# A helical minibinder against a bacterial S24/S26 peptidase domain

The starting design was a 65-residue helical minibinder, modelled with its second and third helices against a bacterial Peptidase S24/S26A/S26B/S26C domain-containing protein. All structures and binding effects described here were computed, not measured.

Target sequence: MLDMRTLQGFEARRPLALPLLGSRAVAGFPSPADDHMERRLDLNEHVVRNPISTFFLRVDGDSMSGAGILTGDLIVVDKSLSARAGTIVVAEVGGEFTVKHLERDTAGAWSLRADSPRWPGWSLPFTPECRIWGTVVAVVRRC

Starting design: MTIDEEIDEAERRLRALRERYPGPSDDARRLFKIIRQLRRRGAPDAELRELIAQLHRMADFVEAQ

Helix 2 lay across the target's strands, touching V93, T98, L124 and P125 and forming salt bridges with E96, K100 and, in a neighbouring loop, E129. Helix 3 rested on the target's loop from R118 to W122.

A script chose the swaps, and each variant was compared with the baseline, the best design up to that point. Swaps always name binder positions, and residues numbered above 65 are always the target's.

## The salt bridges and the tryptophan loop

The first variant combined D27E and Q54M. D27 in helix 2 had formed a salt bridge with target K100, and Q54 in helix 3 a hydrogen bond to the S123 backbone. In our computational screen, the pair was predicted to weaken binding greatly. No reliable pose emerged. Glutamate's extra length may have misplaced the charge, and methionine could not supply the hydrogen bond.

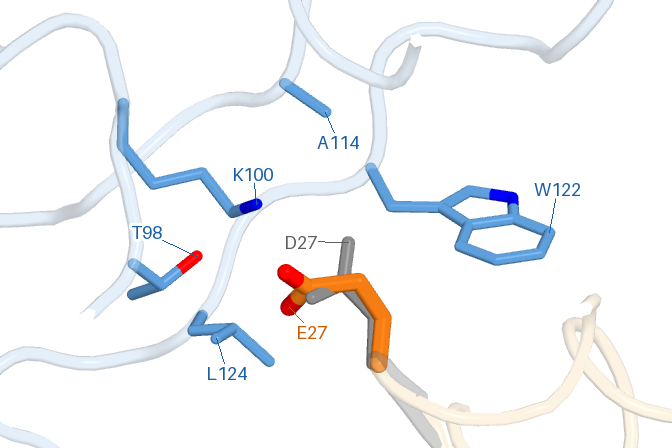
D27E laid onto the earlier pose near target T98, K100 and W122, with the old side chain gray, the new one orange and target residues blue. These views use one predicted model apiece and draw its polar contacts as dashes; a bond that most other predictions lack is treated as absent in the text.

I34A and F61M replaced two hydrophobic residues: I34 had touched target V93, P125 and T127, and F61 had covered R118, W119, P120 and W122. The short version: little change in predicted binding. A34 only grazed the target and M61 kept just W122, while binder D27 gained a hydrogen bond to W122 that may have compensated. The baseline stood.

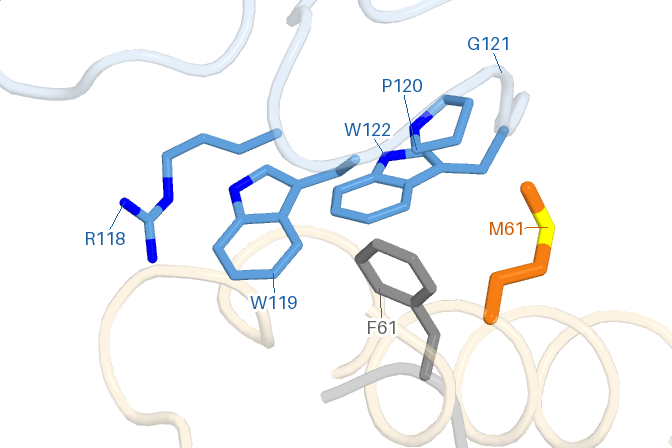
F61M beside the target loop from R118 to W122.

R29D reversed the charge of a salt bridge partner of target E96, and I34Y put a ring where isoleucine had met V93, P125 and T127. With both introduced, we would expect much looser binding. The complex could not be modelled with confidence; repulsion from E96 and crowding at position 34 were both plausible causes.

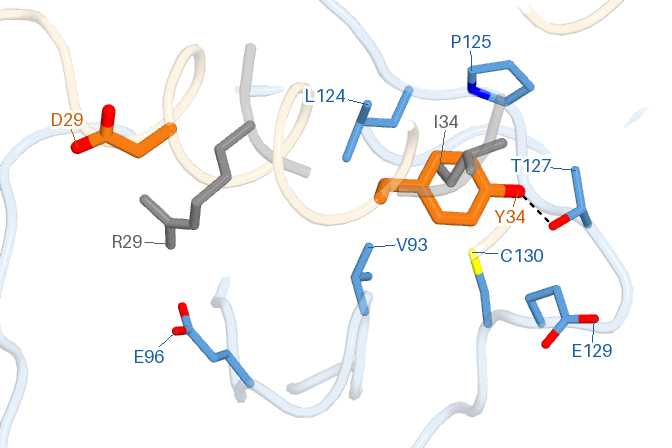
I34Y and R29D near target V93, E96, P125 and T127.

D27Q and R41K altered the salt bridges to target K100 and E129, respectively. This variant was predicted to bind far less tightly than the baseline. It yielded no dependable pose. Glutamine lacked the charge to pair with K100, and lysine, though positive, offered less reach than arginine.

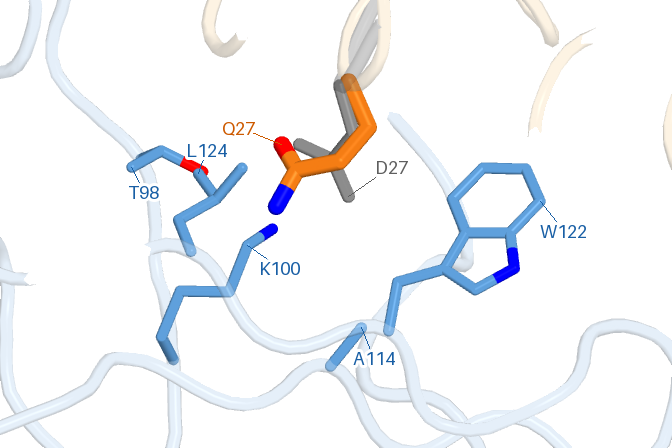
D27Q laid onto the earlier pose near target T98, K100 and W122.

P24N changed a loop proline resting on target W119, and R41M replaced the arginine paired with E129. Together they were predicted to weaken binding. N24 still touched W119, but M41 met only P128, making the lost salt bridge the likelier cause.

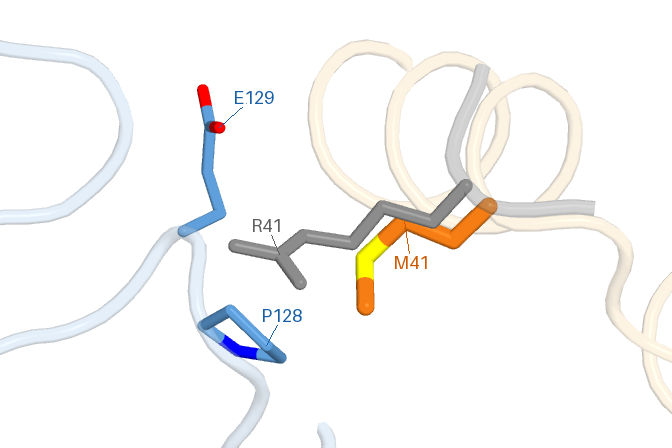
R41M beside target P128 and E129.

D27S removed the charge facing target K100, while F61Y added a hydroxyl to the ring lying on the tryptophan loop. In short, predicted binding was much worse. No convincing pose was found. Three different replacements for D27 had now shared that result, which suggested that the aspartate mattered, although none was tested alone.

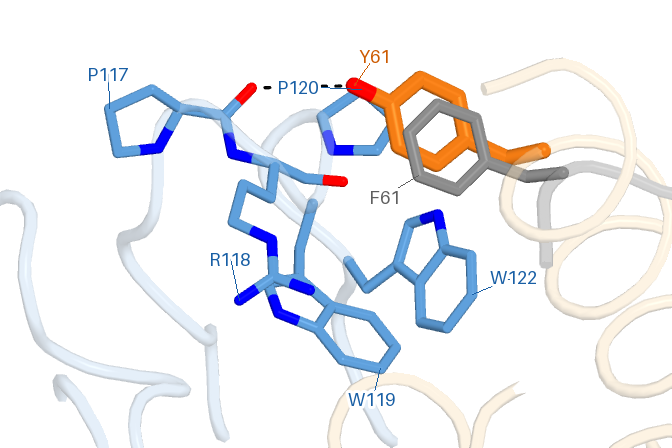
F61Y beside target R118, W119, P120 and W122.

Q37Y replaced a helix 2 glutamine touching target E129, and F61K put a lysine in place of the same loop-covering ring. With these in place, we would expect roughly steady binding. Y37 spread over T127, P128 and E129, K61 touched only W122, and binder R41 lost its salt bridge. Gains and losses may have cancelled, and neither swap was kept.

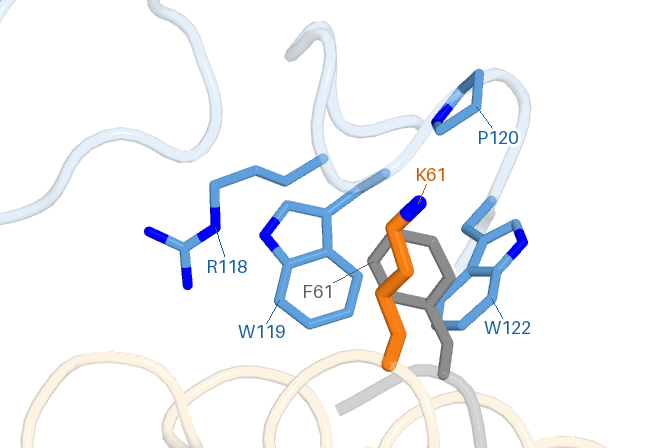
F61K beside target R118, W119, P120 and W122.

## The strand surface under helix 2

R30L came with F61E. R30 had lain on target V93, T98 and L124, pairing with E96 but sitting close to the positive K100; F61 still covered the tryptophan loop. The variant was predicted to bind more tightly than the baseline, and both swaps were carried forward. L30 touched target M1, V93, E96, T98 and L124, and E61 touched W119. Leucine probably suited this largely nonpolar patch and relieved the repulsion from K100, though its share could not be separated from that of E61.

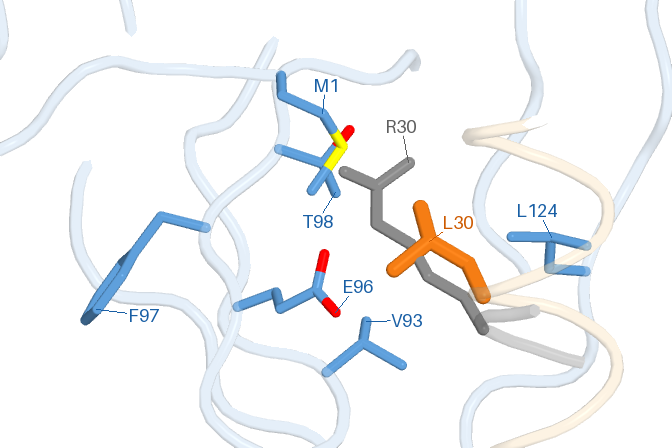
R30L among target M1, V93, E96, T98 and L124.

P24L replaced the proline on target W119, and I34V shortened a side chain now contacting V93, L124 and P125. The calculations predicted weaker binding. L24 hardly reached W119, and V34 kept only L124. Since alanine at 34 had been tolerated in another pairing, smaller size alone was an incomplete explanation, and losing the proline may have contributed.

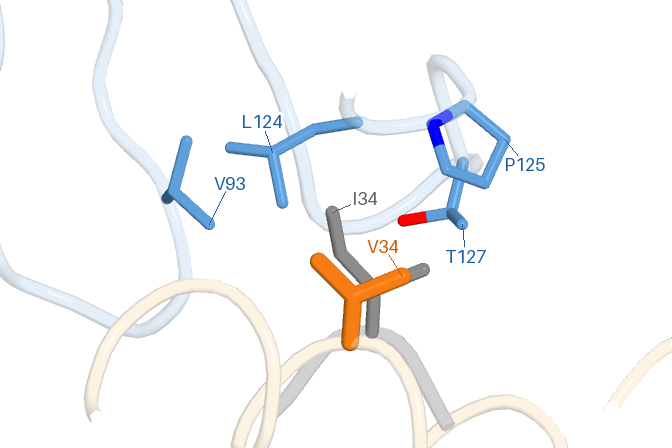
I34V near target V93, L124 and P125.

I34R and Q54R introduced two arginines, one replacing the isoleucine on target V93, L124 and P125, the other a glutamine that only skimmed W122 and S123 in this baseline. The computed verdict was much worse binding. R34 retained only L124, R54 lay on W122, and binder L31 lost L124. A long, charged side chain probably fitted poorly on the nonpolar surface under position 34.

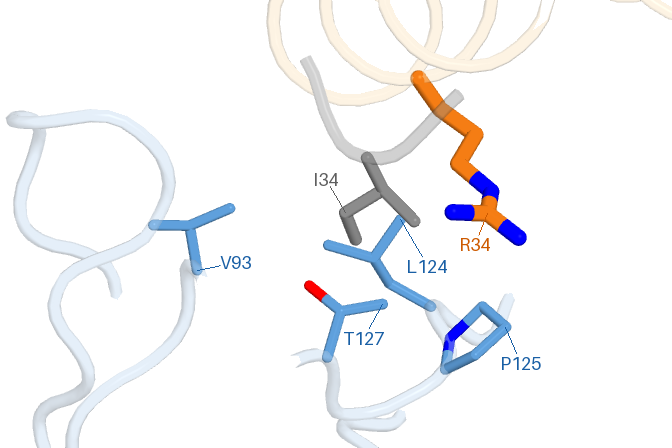
I34R near target V93, L124 and P125.

K33F replaced a lysine that bonded to the target's G94 backbone and paired with E96, and L38H replaced a leucine on T127. On making both, we would expect looser binding. F33 touched V93, G94 and E129, and H38 stayed on T127, but binder Q37 lost its hydrogen bond to T127. The ring's new contacts apparently did not make up for the combined changes.

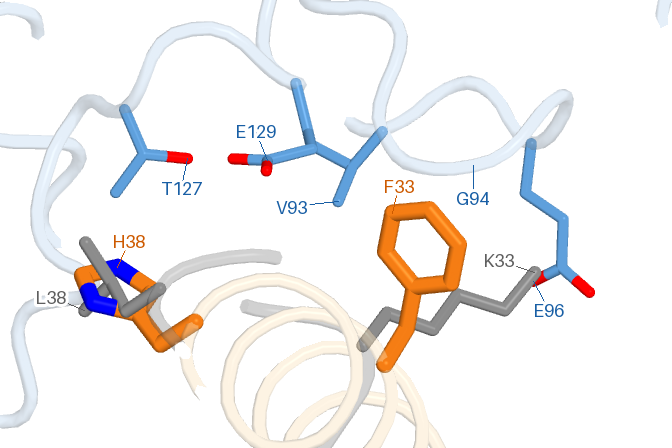
K33F and L38H near target V93, G94, E96, T127 and E129.

## The edges of the site

A16E changed a helix 1 residue with no lasting target contact, and Q37R replaced the glutamine that bonded to target T127 and touched E129. This variant was expected to bind more tightly, and it became the baseline. R37 lay against G94 and E129, while E16 stayed clear of the target. Positive charge near E129 was a plausible benefit, although no new salt bridge appeared and an indirect effect of E16 remained possible.

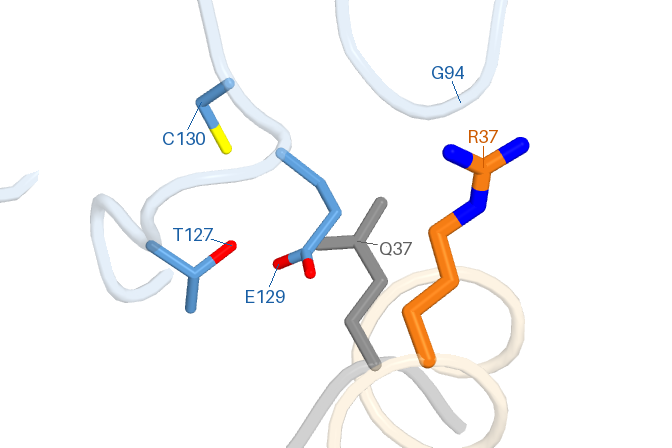
Q37R near target G94, T127 and E129.

R37S shortened that arginine on target G94 and E129, while Q54L replaced a glutamine bonded to the S123 backbone in this baseline. In the screen, they were predicted to weaken binding. S37 kept only E129, L54 moved onto W122, and the salt bridge from binder R41 disappeared. The loss of polar interactions on both helices may have been responsible.

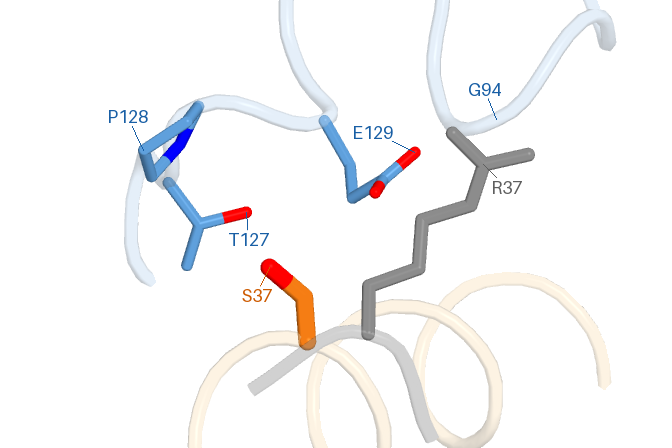
R37S near target G94, T127 and E129.

R29F and K33A removed both salt bridges to target E96, along with the lysine's hydrogen bond to G94. The short version: far worse predicted binding. F29 made no stable contact, A33 barely reached G94, and binder I34 and L38 lost P125 and T127, respectively. Leaving E96 without a positive partner may have loosened helix 2.

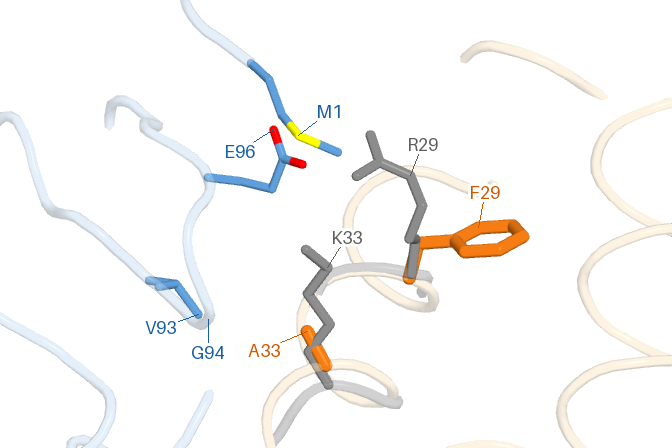
K33A and R29F near target V93, G94 and E96.

## Contacts around L124, W122 and V93

L31I altered the leucine on target L124, and E61L replaced a glutamate that now hydrogen-bonded to W122. With both introduced, much looser binding would be expected. I31 touched W122 and L124, L61 only brushed W119, and binder I34, L38 and V62 each lost a contact. Branching close to the backbone at 31 may have disturbed the fit. The lost hydrogen bond was a less complete explanation, since other residues at 61 had been tolerated.

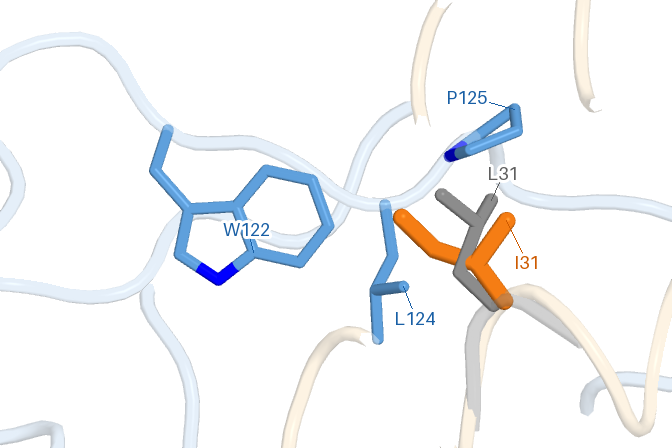
L31I near target W122, L124 and P125.

D27I replaced the aspartate that paired with target K100 and touched W122, and M58L changed a helix 3 residue also on W122. As modelled, the variant bound far less tightly than the baseline. I27 touched K100, A114, W122, S123 and L124, L58 kept W122, and binder D26 took over the salt bridge. However, binder L30, K33 and I34 each lost a contact, suggesting that extra packing was no substitute for the aspartate.

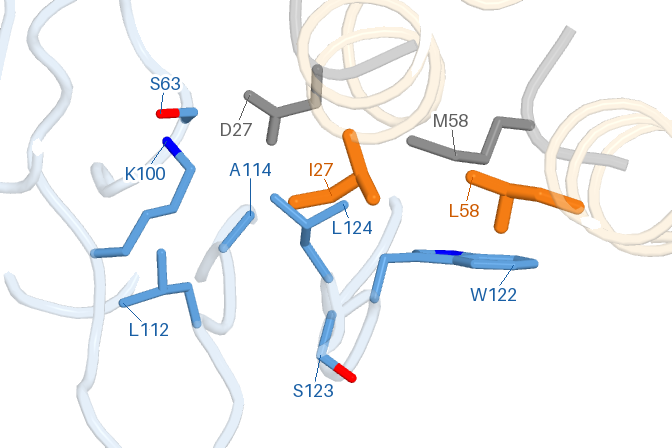
D27I and M58L near target K100, A114, W122, S123 and L124.

K33I replaced the lysine bonded to target G94 and E96, and Q54R the glutamine bonded to the S123 backbone. The pair was predicted to strengthen binding, and both swaps were kept. I33 settled on V93, R54 preserved the backbone hydrogen bond, and binder E61 gained contact with W119. With R29 still serving E96, isoleucine may have fitted V93 better than phenylalanine or alanine had, though neither swap was isolated. Retaining Q54R also pointed to I34R as the likelier problem in their earlier pairing.

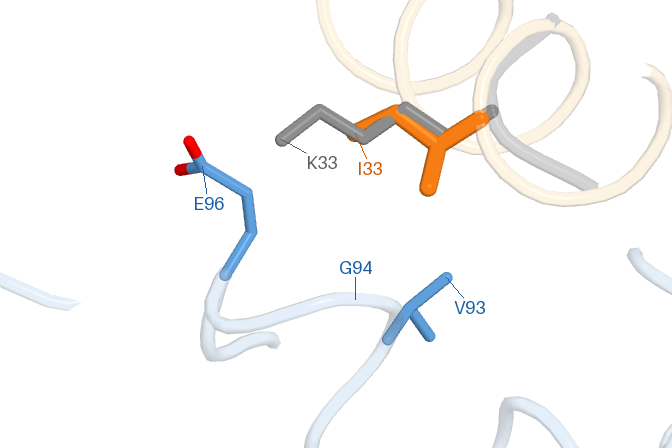
K33I near target V93, G94 and E96.

I34Y was paired with P44S. I34 now touched target V93, P125 and C130, whereas P44 sat in a loop without steady target contact. In brief, computed binding was far worse. Y34 lay on L124, P125 and T127, and S44 stayed off the target. The binder shifted, with L30 and L31 losing L124 and L38 losing T127, probably because the ring was too bulky.

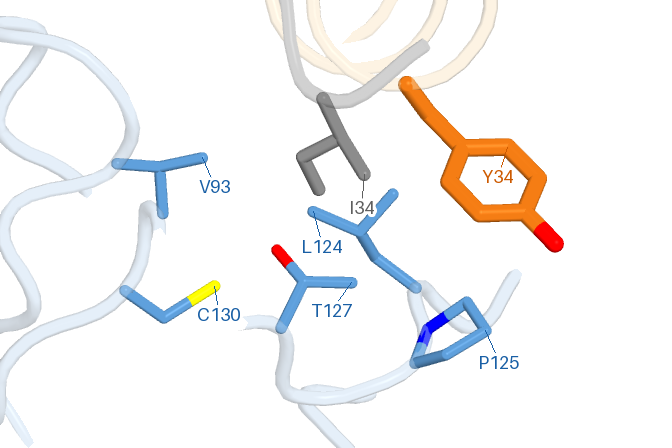
I34Y near target V93, L124, P125, T127 and C130.

I34Y also came with A46E, again replacing the isoleucine on target V93, P125 and C130, this time alongside a helix 3 alanine with no persistent contact. Here too we would expect much looser binding. E46 did not engage the target, Y34 made the same contacts as before, and the binder shifted with the same losses. That repetition with a different partner swap strongly implicated the tyrosine.

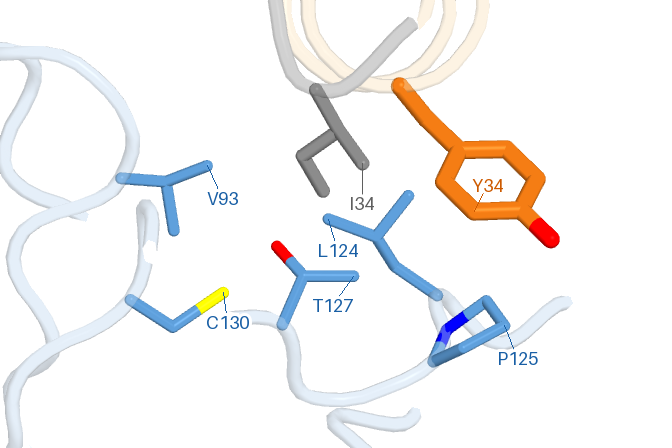
I34Y, from the variant with A46E, near target V93, L124, P125, T127 and C130.

## What the target wants from a binder

The best design carried A16E, R30L, K33I, Q37R, Q54R and F61E. It had a confidently modelled interface and was predicted to bind far better than the start.

Final design: MTIDEEIDEAERRLRELRERYPGPSDDARLLFIIIRRLRRRGAPDAELRELIARLHRMADEVEAQ

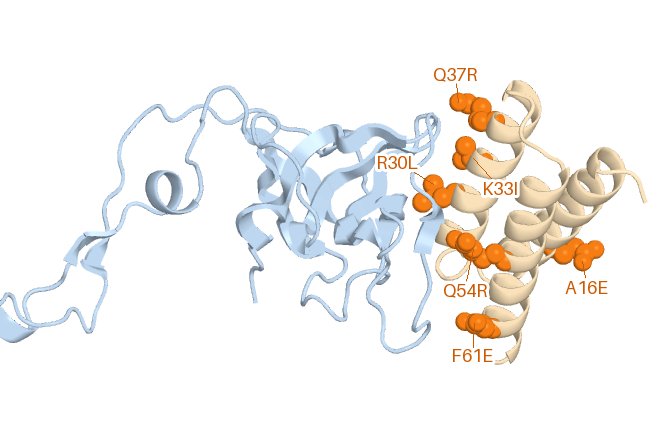
The final complex, with the target pale blue, the binder pale orange and side chains that differ from the start as orange spheres.

The predictions favored an aliphatic centre on helix 2, with binder L30, L31, I33 and I34 covering target V93, T98, L124 and P125, and L38 on T127. Around it they favored complementary charges: aspartate at 27 for K100, arginine at 29 for E96, and arginines at 37 and 41 beside E129. On helix 3, the preferred design had a hydrogen bond donor at 54 for the S123 backbone, M58 and V62 against the tryptophans, and glutamate at 61, where an aromatic ring appeared dispensable. Binder P24 also rested on W119.

The predictions argued against bulky or charged residues at 34, any tested replacement of D27, and removing the positive partners of E96 or E129. Because swaps came in pairs, the preferences seen repeatedly, at 27 and 34, had the firmest support.